# Shaping a minibinder against a phosphoribosyltransferase

The binder covers a patch of this phosphoribosyltransferase where a glycine-rich loop, carrying a phenylalanine, runs into helices bearing charged side chains and a tryptophan. All structures and binding effects here are predictions from computer models, not measurements.

Target sequence: MALLQIDDTTRRDHWFLPEDCSCWYTGDYTARGGFGCSPTNDLISNFKKSVTRRGRPEYRWKEDAIARIGRAFRDAFRPDAYRQVTFVPIPPSKARAHPEHDDRMTLALAHMARLVRAELGIEADVRELVVQRQSYEASHTATTRARPEDLIALYAIDETISQPAPQQILIVDDVLTTGSHFVAMRQVLEARFPGVWIGGLFVARRKLADDADDFDTDGD

Starting binder, 66 residues: MEEFYNEYKGYPVIKSYNDDGTLTGKVYPPDDYGLTSEPIEFTVDSRDEFKKKLNEAIDELKKEEQ

The two are predicted to dock like this:
Amino acid sequence: MALLQIDDTTRRDHWFLPEDCSCWYTGDYTARGGFGCSPTNDLISNFKKSVTRRGRPEYRWKEDAIARIGRAFRDAFRPDAYRQVTFVPIPPSKARAHPEHDDRMTLALAHMARLVRAELGIEADVRELVVQRQSYEASHTATTRARPEDLIALYAIDETISQPAPQQILIVDDVLTTGSHFVAMRQVLEARFPGVWIGGLFVARRKLADDADDFDTDGD
Amino acid sequence: MEEFYNEYKGYPVIKSYNDDGTLTGKVYPPDDYGLTSEPIEFTVDSRDEFKKKLNEAIDELKKEEQ
């Protein structure tokens, strides 16, 4: 997977993102793409497999997706980045005590860190610095429409792991949608660590259709 | 080259993106999440043909469920 950067041609799909942020991703997630529309959509589908399926034979495909994403993140940057960057995942909507808590991104980053250690001899800094104060029911509609101010109210810094202070931060998530979660995370982290550079790393960005493959207005 | 797992209408499906731009599908009987049975396999040049072959494979497997 090749590393791509949000630029002026893609930013409008992520309308909460400020122009001055640096966000990277590894592929396009096609909204309403349907079954198997791209390798990126299939990867995200396997990565997001429900944790209630743990122990079933098909769950190994989630584990495979986790490993592929960990490899992609290990391959994404020059070695010096892993010495300087703290990787901070966006907290999942279900809290740790919830039976549907999905730690997939933490597992992917742990795999990235194992690869960075084994292949580069570097101890990558991965920390769940931001937690949700309370569980927030995720639905695809509620999550994709959340405004940054709503999310900021839910986020807190876990001070038990806040030292040493990060030098640089990459906020990590699976699919960049509106950008509201990134902006909320950035604001909470900037308030706690003034002056720290903060960028984004995503498995994919959600591509909104410009053309009518899936839109009725152009399906004529 | 790259394989992915999906479920379509309750049938386990492995989709492969081949280096030559073709797509291979393997369709397993319902509830065969271990992928242990002999699948119906096809290779096509496009997503539209993939969907067509996938539906045909499911129809064939439905006959075998008798």

Every substitution is in the binder, and each step is compared with the best design so far.

## Step 1

Q: What follows from Phe4 to Asn, Tyr5 to Asn, Asn6 to Val and Phe50 to Leu?

A: On the target, Phe4 rests against Pro39, Asp42, Leu43 and Arg68, Tyr5 against Lys49, Glu58 and Trp61, and both Asn6 and Phe50 against Phe35. The calculation strongly disfavors the set and finds no reliable pose. Lost aromatic packing may be responsible.

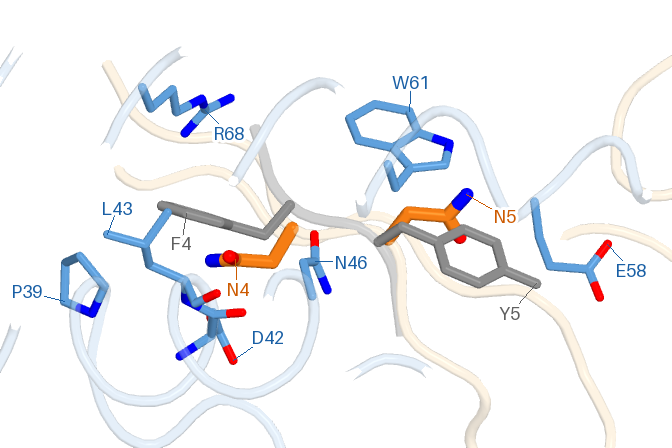
Phe4 to Asn and Tyr5 to Asn, overlaid on the earlier pose, with old side chains gray, new ones orange and target residues, including Pro39 and Trp61, blue. Throughout, dashed lines are the polar contacts of just the one model drawn; the text goes by what most predictions agree on, which may be fewer bonds.

## Step 2

Q: How do Lys15 to Ala, Leu23 to Lys and Arg47 to Tyr fare?

A: Lys15 meets target Gly36, Arg47 meets target Cys37, and Leu23 has no steady partner. The calculation favors the trio, which is kept. In a shifted pose, Ala15 touches target Phe35, Lys23 hydrogen-bonds to the target backbone at Gly36 and Cys37, and Tyr47 lies along that loop, bonding to Gly34. Glycines leave backbone accessible, which probably suits a flat ring and hydrogen-bond donors.

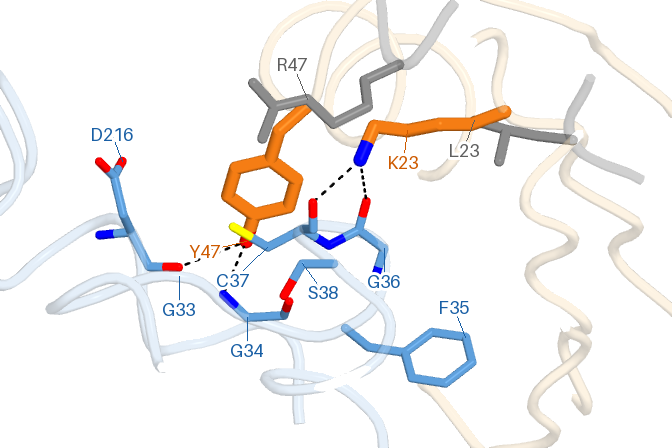
Arg47 to Tyr and Leu23 to Lys beside target Gly33 through Ser38.

## Step 3

Q: What about Glu7 to Asp and Phe50 to Val?

A: Glu7, on the first strand, forms a salt bridge with target Arg53, while helical Phe50 now sits against target Gly36. This pair is disfavored. Asp7 loses steady contact and Val50 only grazes target Phe35, suggesting that both are too short.

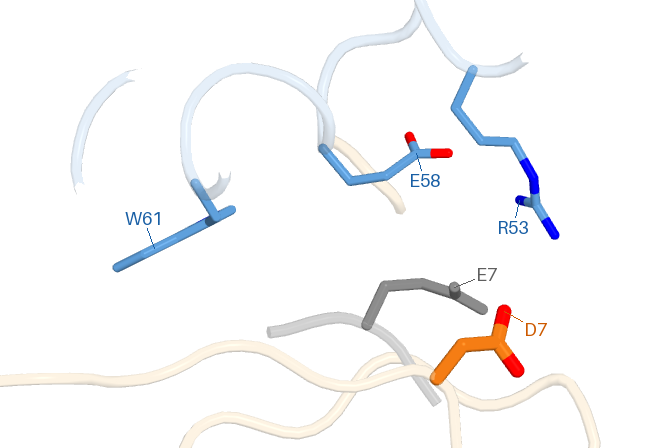
Glu7 to Asp near target Arg53, Glu58 and Trp61.

## Step 4

Q: What comes of Phe4 to Tyr, Asn6 to Ile, Tyr33 to Pro and Lys51 to Tyr?

A: Phe4 packs around target Pro39, Asn6 hydrogen-bonds to target Asn46 and Lys49, and Tyr33, in a loop, covers target Pro57, Glu58 and Trp61. Lys51 has no steady partner. The variant is heavily disfavored. The pose moves, and Tyr4 and Tyr51 gain hydrogen bonds, but Ile6 cannot make asparagine's side-chain bonds and Pro33 scarcely reaches the target. Those losses may outweigh the gains.

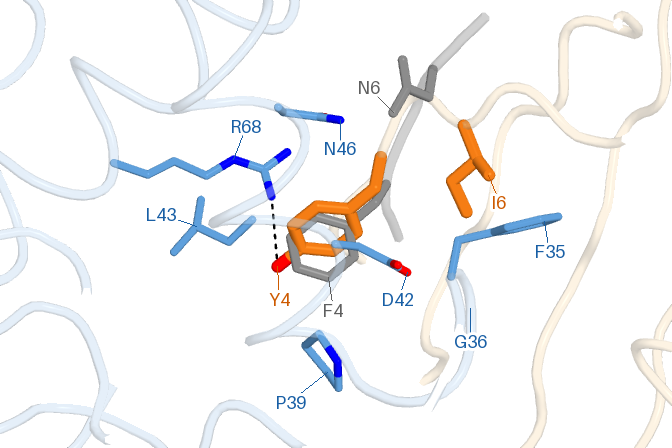
Phe4 to Tyr and Asn6 to Ile near target Phe35, Asp42 and Arg68.

## Step 5

Q: How does the binder respond to Phe4 to His, Asn6 to Leu, Tyr17 to Asn and Lys23 to Tyr?

A: Phe4 and Asn6 sit along the target helix containing Asp42. Tyr17 hydrogen-bonds to that aspartate and, like Lys23, to the target's loop backbone. The calculation comes out strongly against the set, with no dependable pose. Disturbing helix and loop contacts together may be too much.

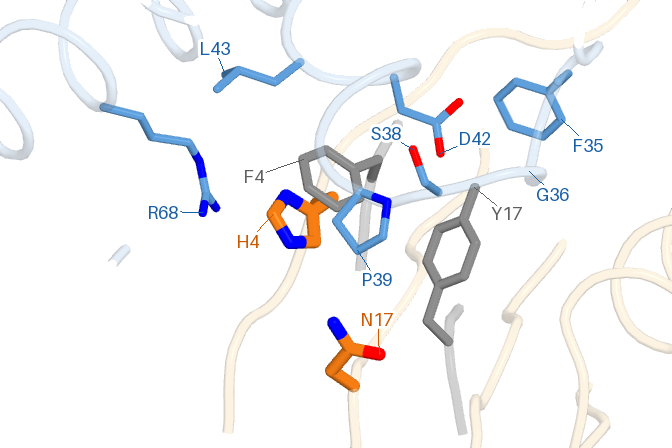
Phe4 to His and Tyr17 to Asn near target Ser38, Pro39 and Asp42.

## Step 6

Q: And Lys23 to Ala, Tyr33 to Phe and Phe50 to Met?

A: Lys23 and Phe50 engage the target's glycine-rich loop, and Tyr33 lies against target Pro57 and Trp61. These substitutions are sharply disfavored, leaving the pose uncertain. They remove an amine, a hydroxyl and a ring, and which loss matters is unresolved.

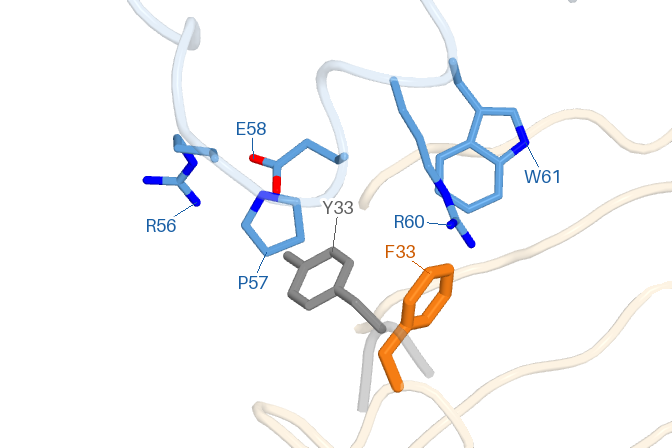
Tyr33 to Phe near target Pro57, Arg60 and Trp61.

## Step 7

Q: What do Glu2 to Asp and Tyr17 to Thr do?

A: Glu2 touches target Pro39, while Tyr17, on the second strand, spans target Gly36 through Pro39 and bonds to Asp42. The pair is disfavored by a wide margin. Asp2 gains a salt bridge with target Arg68, but Thr17 merely brushes Pro39. Threonine probably lacks the reach to join the target's loop and helix.

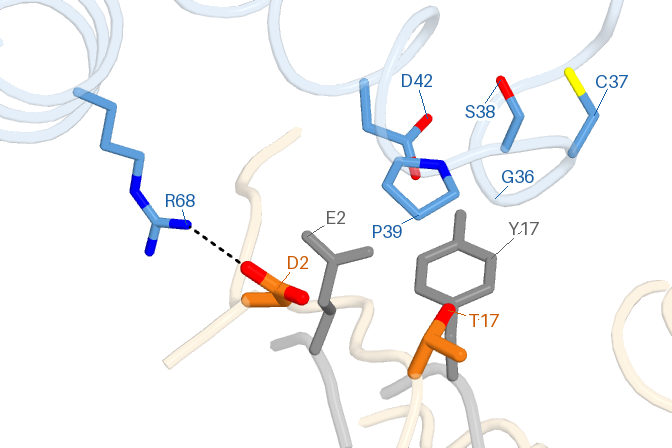
Tyr17 to Thr and Glu2 to Asp near target Pro39, Asp42 and Arg68.

## Step 8

Q: What is the effect of Gly34 to Asp and Asp48 to Ala?

A: Neither binder residue, one in a loop and one in the helix, steadily touches the target. The calculation favors the pair, and both carry forward. Asp34 still has no partner, while Ala48 touches target Asp214. Removing a negative charge beside that acidic stretch may ease repulsion, though neither substitution is tried alone.

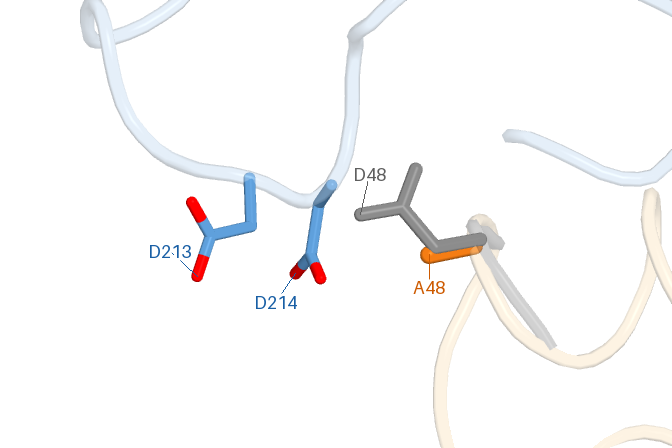
Asp48 to Ala near target Asp213 and Asp214.

## Step 9

Q: Where do Glu3 to Lys and Ala15 to Gln lead?

A: Glu3 bonds through its backbone to target Arg68, and Ala15 sits against target Phe35. The result is strongly disfavored. Lys3 keeps the backbone bond and Gln15 adds a bond to target Asp42, but the pose shifts and Asn6 loses target Lys49. Crowding at position 15 or positive charge near Arg68 could be the cause.

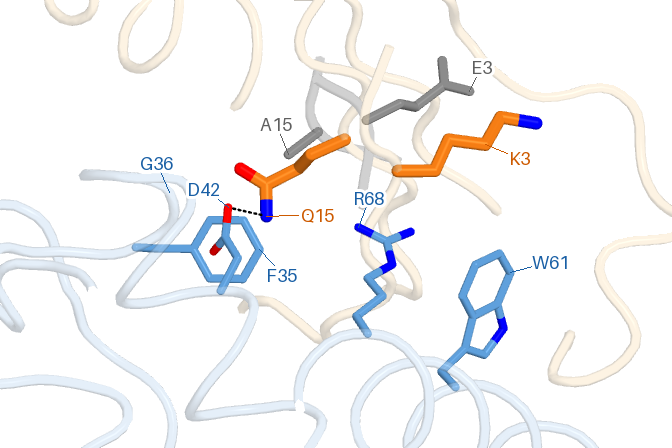
Ala15 to Gln and Glu3 to Lys near target Phe35, Asp42 and Arg68.

## Step 10

Q: How are Phe4 to Lys, Val13 to Phe and Tyr17 to Glu judged?

A: Phe4 and Val13 both touch target Phe35, and Tyr17 bonds to target Asp42. The calculation heavily disfavors the trio, and no convincing pose emerges. Charges replace two packing rings, and Glu17 would plausibly repel Asp42.

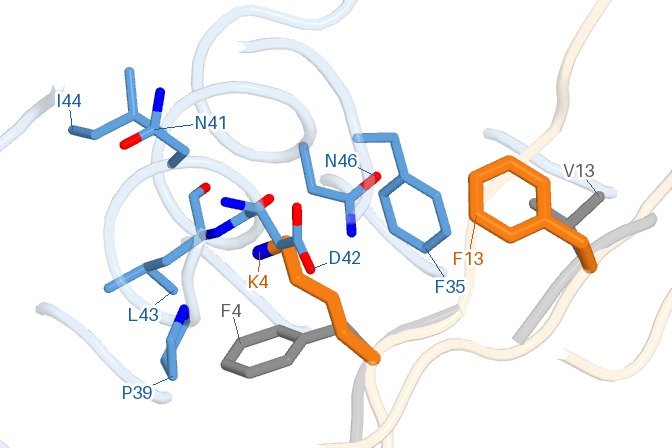
Phe4 to Lys and Val13 to Phe, overlaid on the earlier pose, near target Phe35, Pro39 and Leu43.

## Step 11

Q: What happens with Glu2 to Pro, Pro12 to Ala, Tyr47 to His and Phe50 to Glu?

A: Glu2 touches target Pro39, Pro12 skims target Trp61, and Tyr47 and Phe50 cover the target's glycine-rich loop. This set is greatly disfavored. In the altered pose, Pro2 meets target Arg68, Ala12 loses contact, and His47 and Glu50 only graze the loop, which seems to suit larger aromatic surfaces.

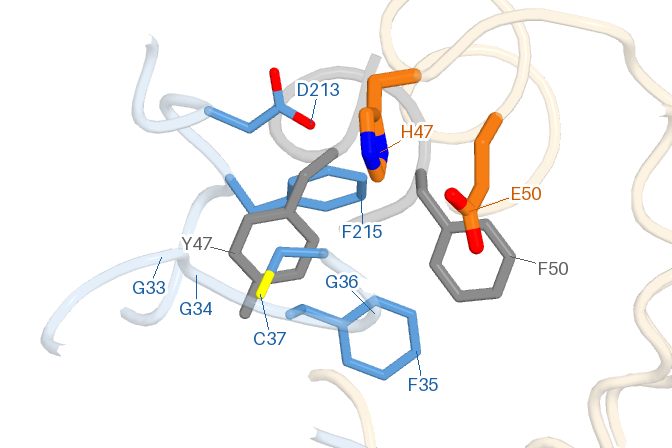
Tyr47 to His and Phe50 to Glu beside target Gly33 through Cys37.

## Step 12

Q: What results from Tyr5 to Lys, Val13 to Ala, Ser46 to Thr and Lys51 to Thr?

A: Tyr5 lies against target Trp61 and bonds through its backbone to target Asn46. Val13 touches target Phe35, Lys51 grazes target Asp216, and Ser46 has no steady partner. Favored by the calculation, all four are retained. Lys5 and Ala13 preserve the old contacts, and neither threonine holds the target. Binder Tyr8 and Leu54 now reach Phe35, perhaps because alanine makes room, and binder Asp34 forms a salt bridge with target Arg60.

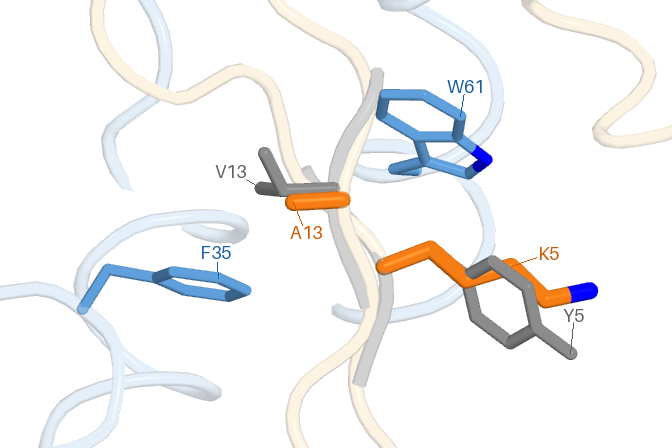
Tyr5 to Lys and Val13 to Ala beside target Trp61 and Phe35.

## Step 13

Q: How about Ser16 to Ile, Tyr17 to His, Thr51 to Ser and Lys52 to Ile?

A: Of these, only Tyr17 steadily engages the target, at the loop and Asp42. The calculation is essentially indifferent, so the best design so far stands. His17 loses the bonds to the loop backbone but keeps much of the packing and the Asp42 bond. A hydrogen-bonding ring may be what counts, since the sets with Asn, Thr or Glu here were disfavored.

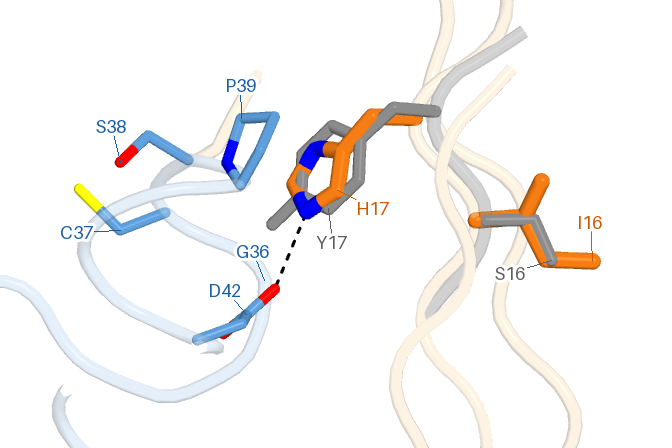
Tyr17 to His and Ser16 to Ile near target Gly36, Pro39 and Asp42.

## Step 14

Q: What do Asn6 to Phe, Tyr33 to Pro, Tyr47 to Lys and Asp59 to Glu bring?

A: Asn6 bonds to target Ser45, Asn46 and Lys49, Tyr33 covers target Pro57, Glu58 and Trp61, and Tyr47 lines the target loop. Asp59 has no steady partner. The combination is strongly disfavored. Phe6 forfeits the hydrogen bonds and Pro33 loses Glu58 and Trp61. Lys47's new bonds to the loop backbone apparently cannot compensate.

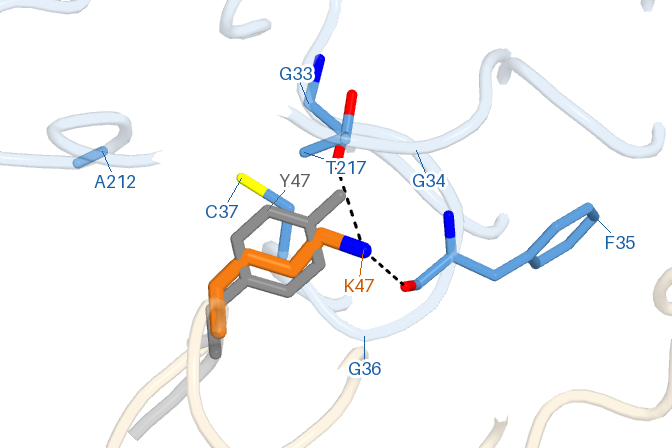
Tyr47 to Lys beside target Gly33 through Cys37.

## Step 15

Q: How do Ala15 to Met, Tyr33 to Asp and Tyr47 to His turn out?

A: Ala15 touches target Phe35, Tyr33 reaches target Glu58 and Trp61, and Tyr47 bonds to target Gly34. The calculation disfavors them by a large margin. Met15 adds contact with target Gly36, but Asp33 loses Glu58 and Trp61, and His47 trades Gly34 for a bond to Phe35's backbone. Reduced ring coverage and crowding at position 15 are plausible causes.

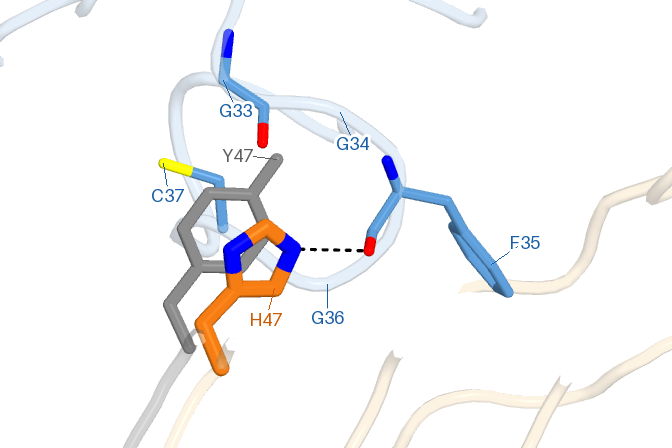
Tyr47 to His beside target Gly34, Phe35 and Cys37.

## What this target wants

The best design overall comes from step 12 and combines its substitutions with those of steps 2 and 8. It is strongly favored over the start, with a confidently predicted interface.

Final binder: MEEFKNEYKGYPAIASYNDDGTKTGKVYPPDDYDLTSEPIEFTVDTYAEFTKKLNEAIDELKKEEQ

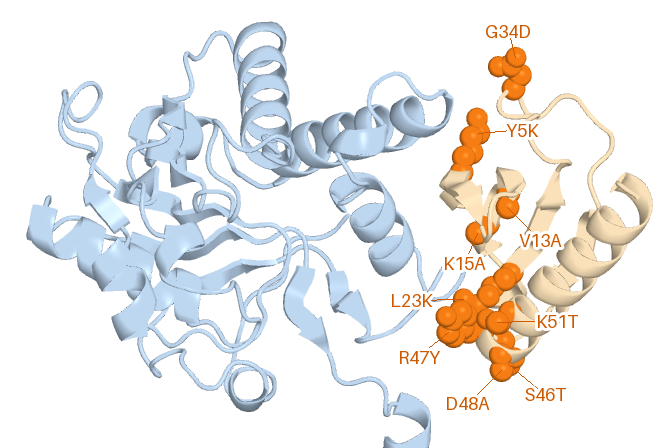
The final complex, with the target pale blue, the binder pale orange and side chains that differ from the start as orange spheres.

Because substitutions came in groups, preferences at single positions are inferences. Around the target's glycine-rich loop, the predictions favor binder Tyr47 and Phe50 for packing, Lys23 for hydrogen bonds to the backbone, and small alanines at 13 and 15 beside target Phe35. Binder position 17 suits a ring that can bond to target Asp42, either Tyr or His.

Along the target's helices, they favor binder Phe4 against Pro39 and Leu43, Asn6 for hydrogen bonding, and Tyr33 over Pro57 and Trp61. Binder Glu7 and Asp34 complement target Arg53 and Arg60, and Lys5 can replace tyrosine against Trp61.

The predictions argue against replacing the rings at binder positions 4, 33, 47 and 50, making position 6 hydrophobic, enlarging Ala15, or keeping an acid at 48 near target Asp214.